Target, the phosphopantetheine binding protein from Kitasatospora: MQTTDTLARTVHETWAAALGHDRFNDDDYFFSVGGTSLSALKVAARLTAALGRQVPVRLIFTCQTVSALTAALAQPN

Starting minibinder: SSEELAKELIEKLREKAISLGLSKEKVEKVVNELKEGVDIIKEEIKDEKARKRFIRNVYPNFIEQVIFIIANQ

Predicted starting complex, target first:
Amino acid sequence: MQTTDTLARTVHETWAAALGHDRFNDDDYFFSVGGTSLSALKVAARLTAALGRQVPVRLIFTCQTVSALTAALAQPN
Amino acid sequence: SSEELAKELIEKLREKAISLGLSKEKVEKVVNELKEGVDIIKEEIKDEKARKRFIRNVYPNFIEQVIFIIANQ
């Protein structure tokens, strides 16, 4: 619970950094709030560094929301 | 080094874009996008081991998507 809340905050913050704004909530679609292929790459790279494990860019494309990406990242490797 | 790996990947993908028949303009667009992506990776992943792994195992799938997008413009 505490770890999942921390992960969601981390994911939200990586989106804000990549998008250059924080005008979105956790159920907004990445590409609907200004996401691009390069900003998706930035999210994946930033999460890789923050979590200490490889985060493929395809997760940003398939999960599409902070909530879904957080849930995917919360699963055990 | 991660810099050498990125250089090799960019050169291979320039050759791939040329071999697929993309115009000179589209090839330069692909190469510029790839270079911008490498700069992002270098900024976001400071650990050399993690950076090399990301460039080797994650970035190529992104690059194939970039080539596809530009080829269909």

All complexes described here were modeled, and the binding outcomes drawn from them are predictions rather than measurements.

## Variant 1

The binder mutations p.Tyr59Phe and p.Asn61Phe, both in helix 3, together scored above the starting design. Binder Asn61 had made no steady target contact, whereas its replacement lay against target Val57, Arg58 and Phe61. Binder residue 59 eased away from target Leu41, and binder Phe62 lost target Val57, while binder Arg53 and Asn57 gained hydrogen bonds to target Gln54. Added nonpolar contact may have helped, though neither mutation was tested alone. Both were carried forward in the running best.

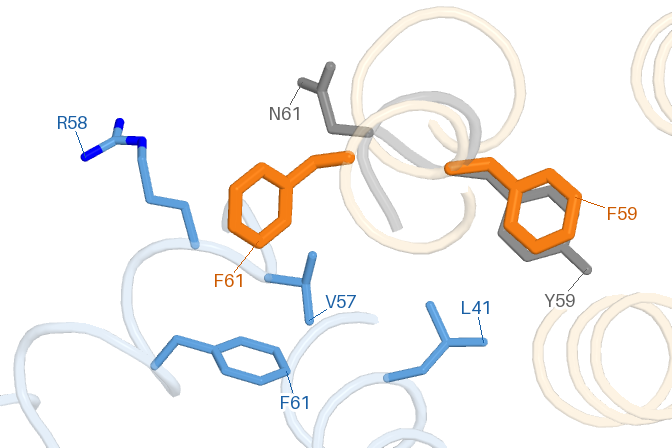
Binder p.Asn61Phe and p.Tyr59Phe, with old side chains in gray, new ones in orange, and target Leu41, Val57, Arg58 and Phe61 in blue. Here and below, any dashes link polar atoms that lie close in one sampled model; some don't hold up in repeat predictions, and the text doesn't count them.

## Variant 2

In helix 3, p.Asn57Tyr was predicted to be neutral. The asparagine had hydrogen-bonded to target Gln54, which the tyrosine only grazed. Binder Arg53 also lost its backbone hydrogen bond to that glutamine, while binder Phe59 settled against target Leu41. Those bonds therefore seemed dispensable or easily offset. The running best was unchanged.

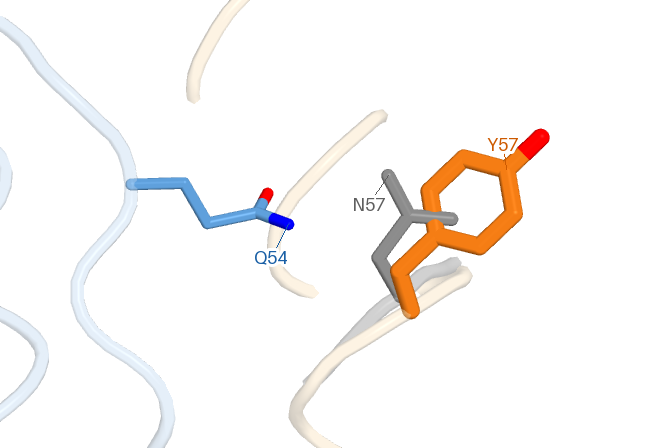
Binder p.Asn57Tyr beside target Gln54.

## Variant 3

Combining p.Glu44Arg in helix 2 with p.Ile45Glu in the following loop was predicted to be severely damaging. Binder Glu44 had rested against target Lys42, Ala45 and Arg46, forming a salt bridge with the arginine, and binder Ile45 had covered target Ala45 and Thr48. The variant could not be placed reliably and was dropped. Plausibly, the new arginine faced like charges while the new glutamate put a charge where a nonpolar side chain had fitted.

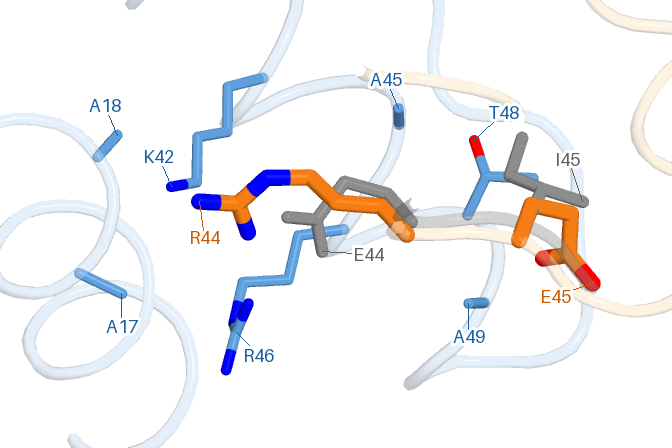
Binder p.Glu44Arg and p.Ile45Glu, overlaid on the earlier pose, near target Lys42, Ala45, Arg46 and Thr48.

## Variant 4

With p.Glu33Thr in helix 2 and p.Phe54Asn in helix 3, the design scored far below the running best and was set aside. Binder Glu33 had touched target Leu38, and binder Phe54 had spanned target Leu41, Ala44, Ala45 and Thr48. No dependable binding arrangement emerged. A small amide would cover that largely nonpolar patch poorly, making the missing ring the likelier cause.

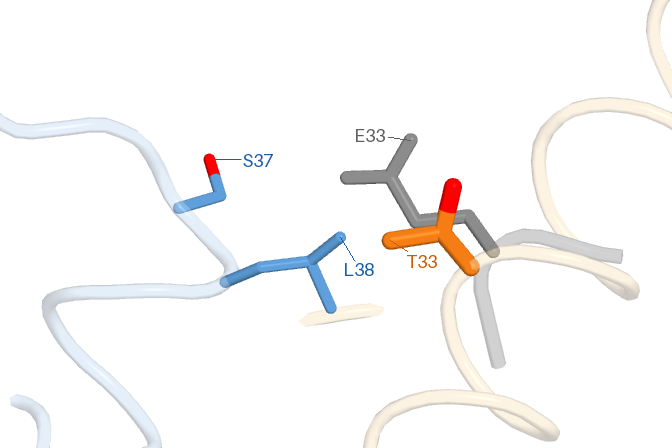
Binder p.Glu33Thr, superimposed on the earlier pose, with target Ser37 and Leu38.

## Variant 5

The helix 2 pair p.Ile40Ala and p.Lys42Gln was computed to be strongly unfavorable. Binder Ile40 had reached both target Leu38 and Lys42, but alanine reached only the lysine. Binder Glu33 also lost target Leu38 and binder Glu44 lost target Lys42, although binder Phe59 gained target Leu41. Since binder residue 42 had no steady target contact in either form, thinner packing around position 40 was the more probable explanation. Neither mutation was kept.

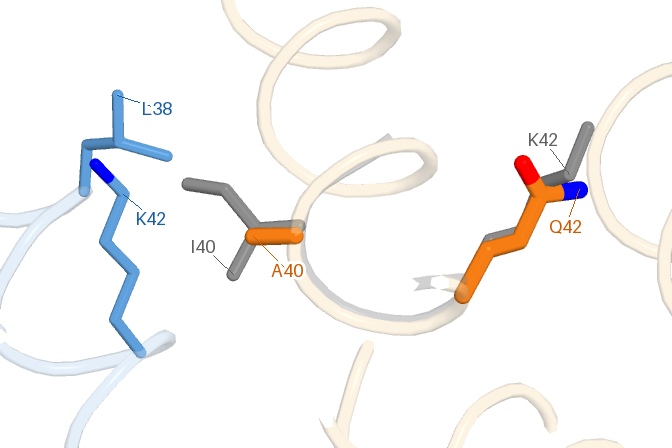
Binder p.Ile40Ala and p.Lys42Gln with target Leu38 and Lys42.

## Variant 6

Introducing p.Glu44Trp in helix 2 and p.Gln65Tyr in helix 3 was predicted to be highly deleterious. Tryptophan could not reproduce the salt bridge from binder Glu44 to target Arg46, and tyrosine added bulk where binder Gln65 had met target Phe61. Lost charge pairing or crowding could have been responsible, but the modeled complex was too uncertain to tell. The running best stood.

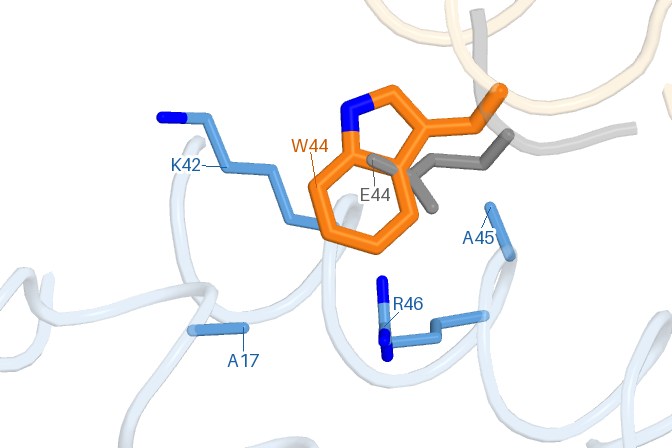
Binder p.Glu44Trp near target Ala17, Lys42, Ala45 and Arg46.

## Variant 7

Two helix 3 mutations, p.Phe62Ile and p.Ile69Phe, scored far below the running best and were discarded. Binder Phe62 had sat against target Ser37, Leu38 and Leu41, whereas binder Ile69 had only brushed that serine. The new contacts could not be established. Isoleucine may have lacked the reach of the ring, with a phenylalanine at the interface edge unable to compensate.

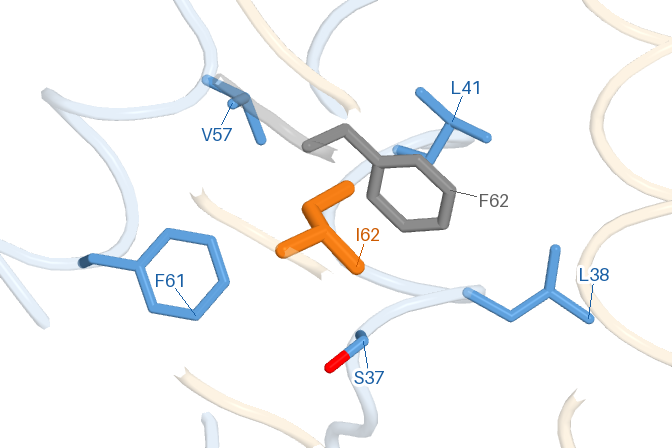
Binder p.Phe62Ile among target Ser37, Leu38, Leu41, Val57 and Phe61.

## Variant 8

On its own, p.Val58Asn in helix 3 was predicted to be beneficial. The valine had contacted target Gln54, Pro56 and Val57. Asparagine stayed against the latter two and added a hydrogen bond to the backbone of target Val57. Bonding to target Gln54 also shifted, from binder Arg53 and Asn57 to backbone hydrogen bonds involving binder Ala50 and Phe54. The short amide probably suited this spot because it could satisfy a backbone group where a target loop entered a helix. This variant became the running best.

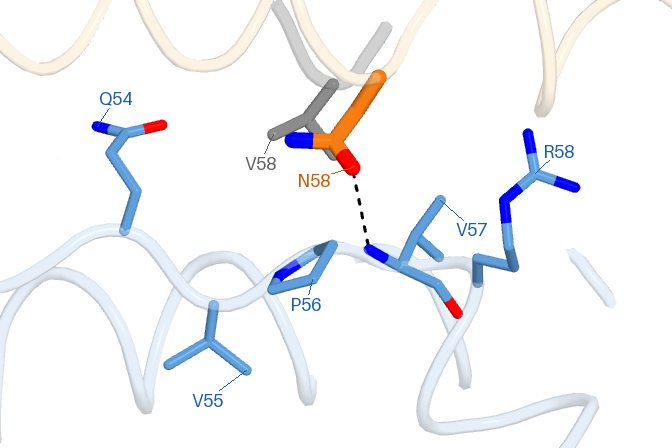
Binder p.Val58Asn alongside the target stretch from Gln54 to Arg58.

## Variant 9

Together, p.Ile40Val in helix 2 and p.Arg53Leu in helix 3 were predicted to be tolerated, with no gain. Unlike the earlier alanine, valine maintained contact with both target Leu38 and Lys42, suggesting that a smaller branched side chain sufficed. Leucine lay against target Gln54 as arginine had. Binder Glu33 lost target Leu38 without evident cost. The pair was not adopted.

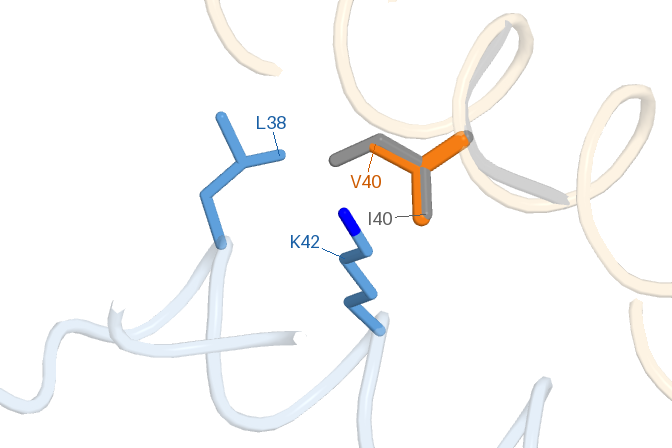
Binder p.Ile40Val next to target Leu38 and Lys42.

## Variant 10

The helix 3 mutations p.Phe54Leu and p.Phe62Tyr were computed to be very unfavorable and were not retained. Binder Leu54 kept target Ala45, Thr48 and the backbone hydrogen bond to target Gln54, but lost target Leu41 and Ala44. Binder Tyr62 held target Ser37 and Leu41 but lost Leu38, and binder Glu33 traded that same leucine for a hydrogen bond to target Ser37. Poorer coverage of the two target leucines likely mattered, though the mutations' effects could not be separated.

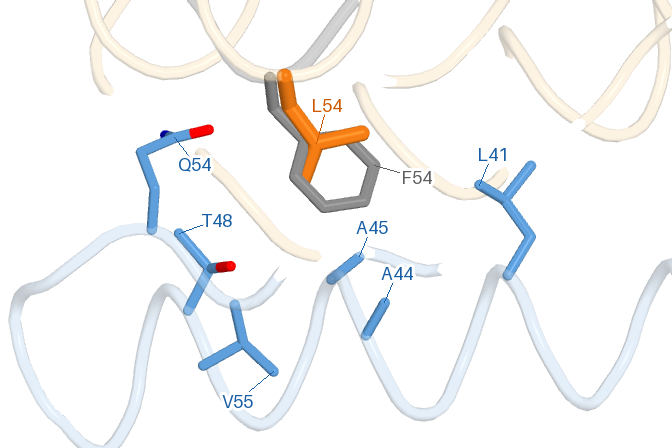
Binder p.Phe54Leu with target Leu41, Ala44, Ala45, Thr48 and Gln54.

## Variant 11

A variant carrying p.Ile40Gln and p.Phe54Tyr scored below the running best, which stayed in place. Binder Gln40 still touched target Leu38 and Lys42, but was more polar than isoleucine. Binder Tyr54 retained target Ala44, Ala45 and Thr48 and hydrogen-bonded to the backbone of target Val55, yet lost target Leu41. The backbone hydrogen bonds to target Gln54 also disappeared. The new bond apparently did not repay these combined changes.

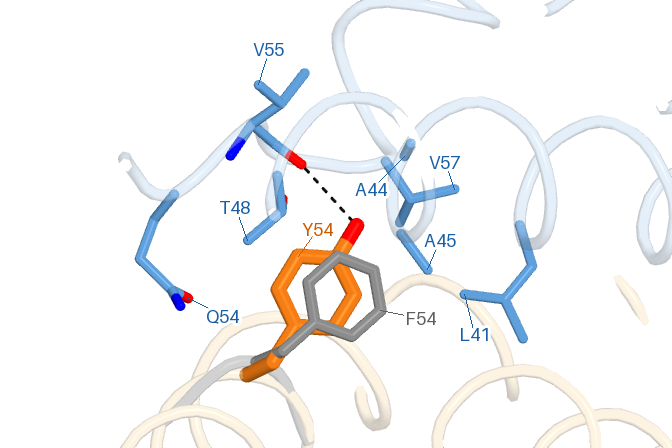
Binder p.Phe54Tyr amid target Leu41, Ala44, Ala45, Thr48, Gln54 and Val55.

## Variant 12

Pairing p.Ile45Val in the loop with p.Asn58Leu in helix 3 was predicted to be strongly deleterious. The variant had no trustworthy placement on the target and went no further. Leucine's side chain could not make the hydrogen bond from binder Asn58 to target Val57, but neither could the original valine there. Leucine's larger size, or the shorter reach of binder Val45 toward target Ala45 and Thr48, may therefore have contributed.

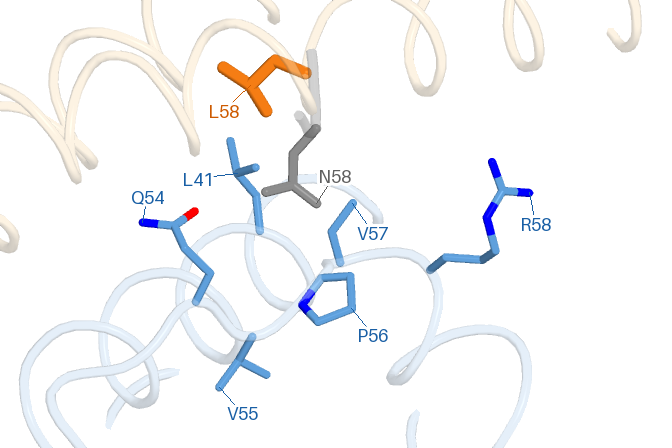
Binder p.Asn58Leu, placed on the earlier pose, near target Gln54, Pro56 and Val57.

## Variant 13

The combination of p.Leu13Ala in helix 1 and p.Glu36Lys in helix 2 was predicted to be advantageous, and it became the running best. The contacts did not explain why. Binder residue 13 had no steady target contact before or after, and binder Lys36 leaned on target Leu38 as the glutamate had. Altered charge balance or packing within the binder remained possibilities.

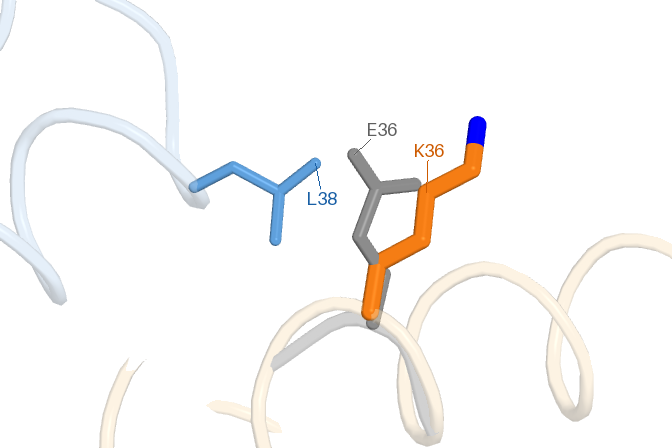
Binder p.Glu36Lys beside target Leu38.

## Variant 14

With p.Arg53Tyr in helix 3, the design scored about level with the running best and did not replace it. Both side chains rested on target Gln54, while binder Phe54 exchanged its backbone hydrogen bond to that residue for packing. As with the earlier leucine, binder position 53 appeared not to need a positive charge.

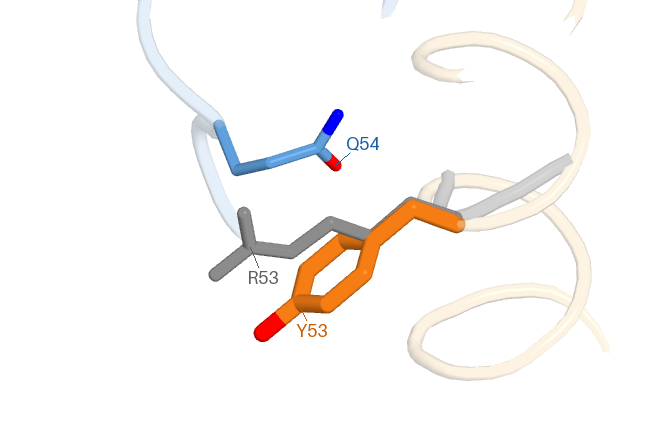
Binder p.Arg53Tyr next to target Gln54.

## Variant 15

The mutations p.Glu33Lys in helix 2 and p.Ala50Ile in helix 3 were jointly predicted to be neutral and were left out. Binder residue 33 still touched target Leu38 despite the charge reversal, presumably through its aliphatic portion. Binder residue 50 preserved its backbone hydrogen bond to target Gln54, an interaction that need not depend on the side chain.

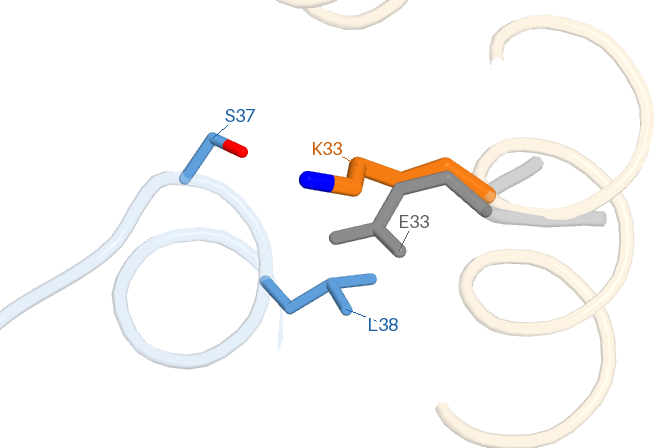
Binder p.Glu33Lys with target Ser37 and Leu38.

## Variant 16

Making p.Asn57Thr and p.Gln65Arg in helix 3 was computed to be neither favorable nor unfavorable, so the running best remained. Binder residue 57 only skimmed target Gln54 in either form. Binder Arg65 met target Phe61 as glutamine had, suggesting that this contact did not require an amide.

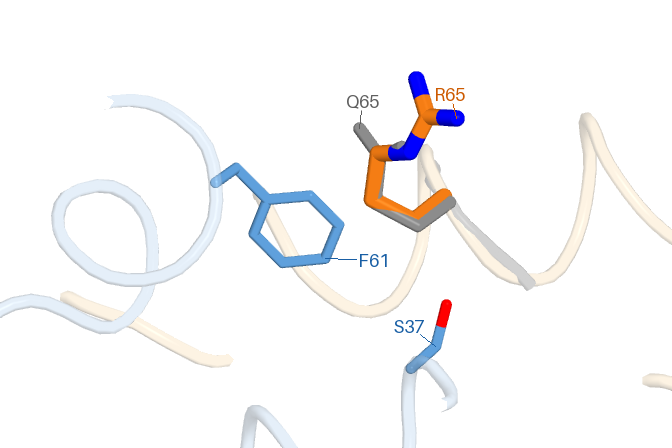
Binder p.Gln65Arg near target Ser37 and Phe61.

## Variant 17

Also in helix 3, p.Phe61Val with p.Gln65Ile was predicted to be tolerated without improvement and was not carried forward. Binder Val61 kept target Val57 but gave up target Arg58 and Phe61, while binder Ile65 maintained contact with that target phenylalanine. Either the ring at binder position 61 was dispensable or the more hydrophobic residue 65 offset its loss.

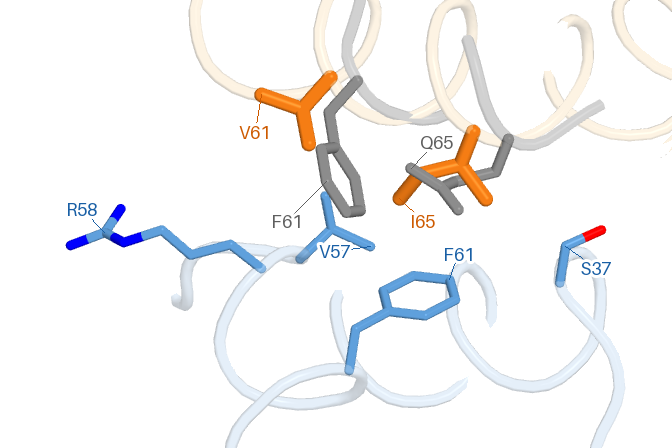
Binder p.Phe61Val and p.Gln65Ile with target Ser37, Val57, Arg58 and Phe61.

## The best design and what the predictions favored

Variant 13 was the best overall and scored far above the start, carrying p.Leu13Ala, p.Glu36Lys, p.Val58Asn, p.Tyr59Phe and p.Asn61Phe. Its interface was modeled with confidence.

Final sequence: SSEELAKELIEKAREKAISLGLSKEKVEKVVNELKKGVDIIKEEIKDEKARKRFIRNNFPFFIEQVIFIIANQ

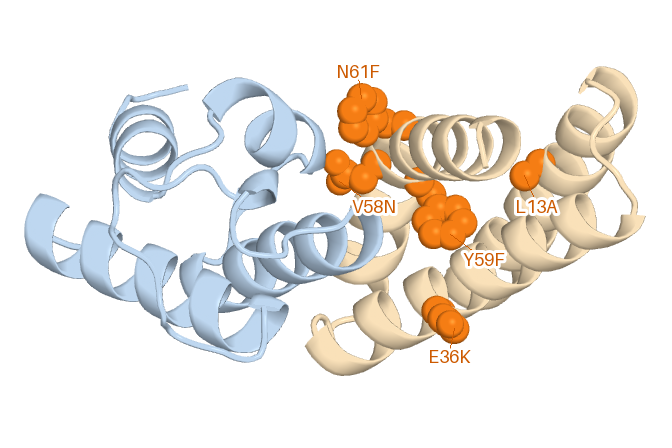
The whole final complex, with the target pale blue, the binder pale orange and side chains that differ from the start as orange spheres.

The predictions favored nonpolar coverage of the target helix running through Leu38, Leu41, Ala45 and Thr48. On the binder, that meant phenylalanines at 54 and 62, isoleucine or valine at 40, and isoleucine at 45. Two polar interactions accompanied this core: binder Glu44 paired with target Arg46, and binder Asn58 bonded to the backbone of target Val57. Only the asparagine's benefit was isolated, so the other preferences were inferred from paired mutations.

Binder Phe59 with Phe61, and Ala13 with Lys36, were favored as pairs. Binder position 61 also accepted valine alongside Ile65, and positions 33, 50, 53, 57 and 65 allowed varied chemistry. The predictions disfavored variants that shrank or added polarity to binder Phe54 or Phe62, put alanine or glutamine at 40, replaced the acid at 44 or the isoleucine at 45, or placed leucine at 58.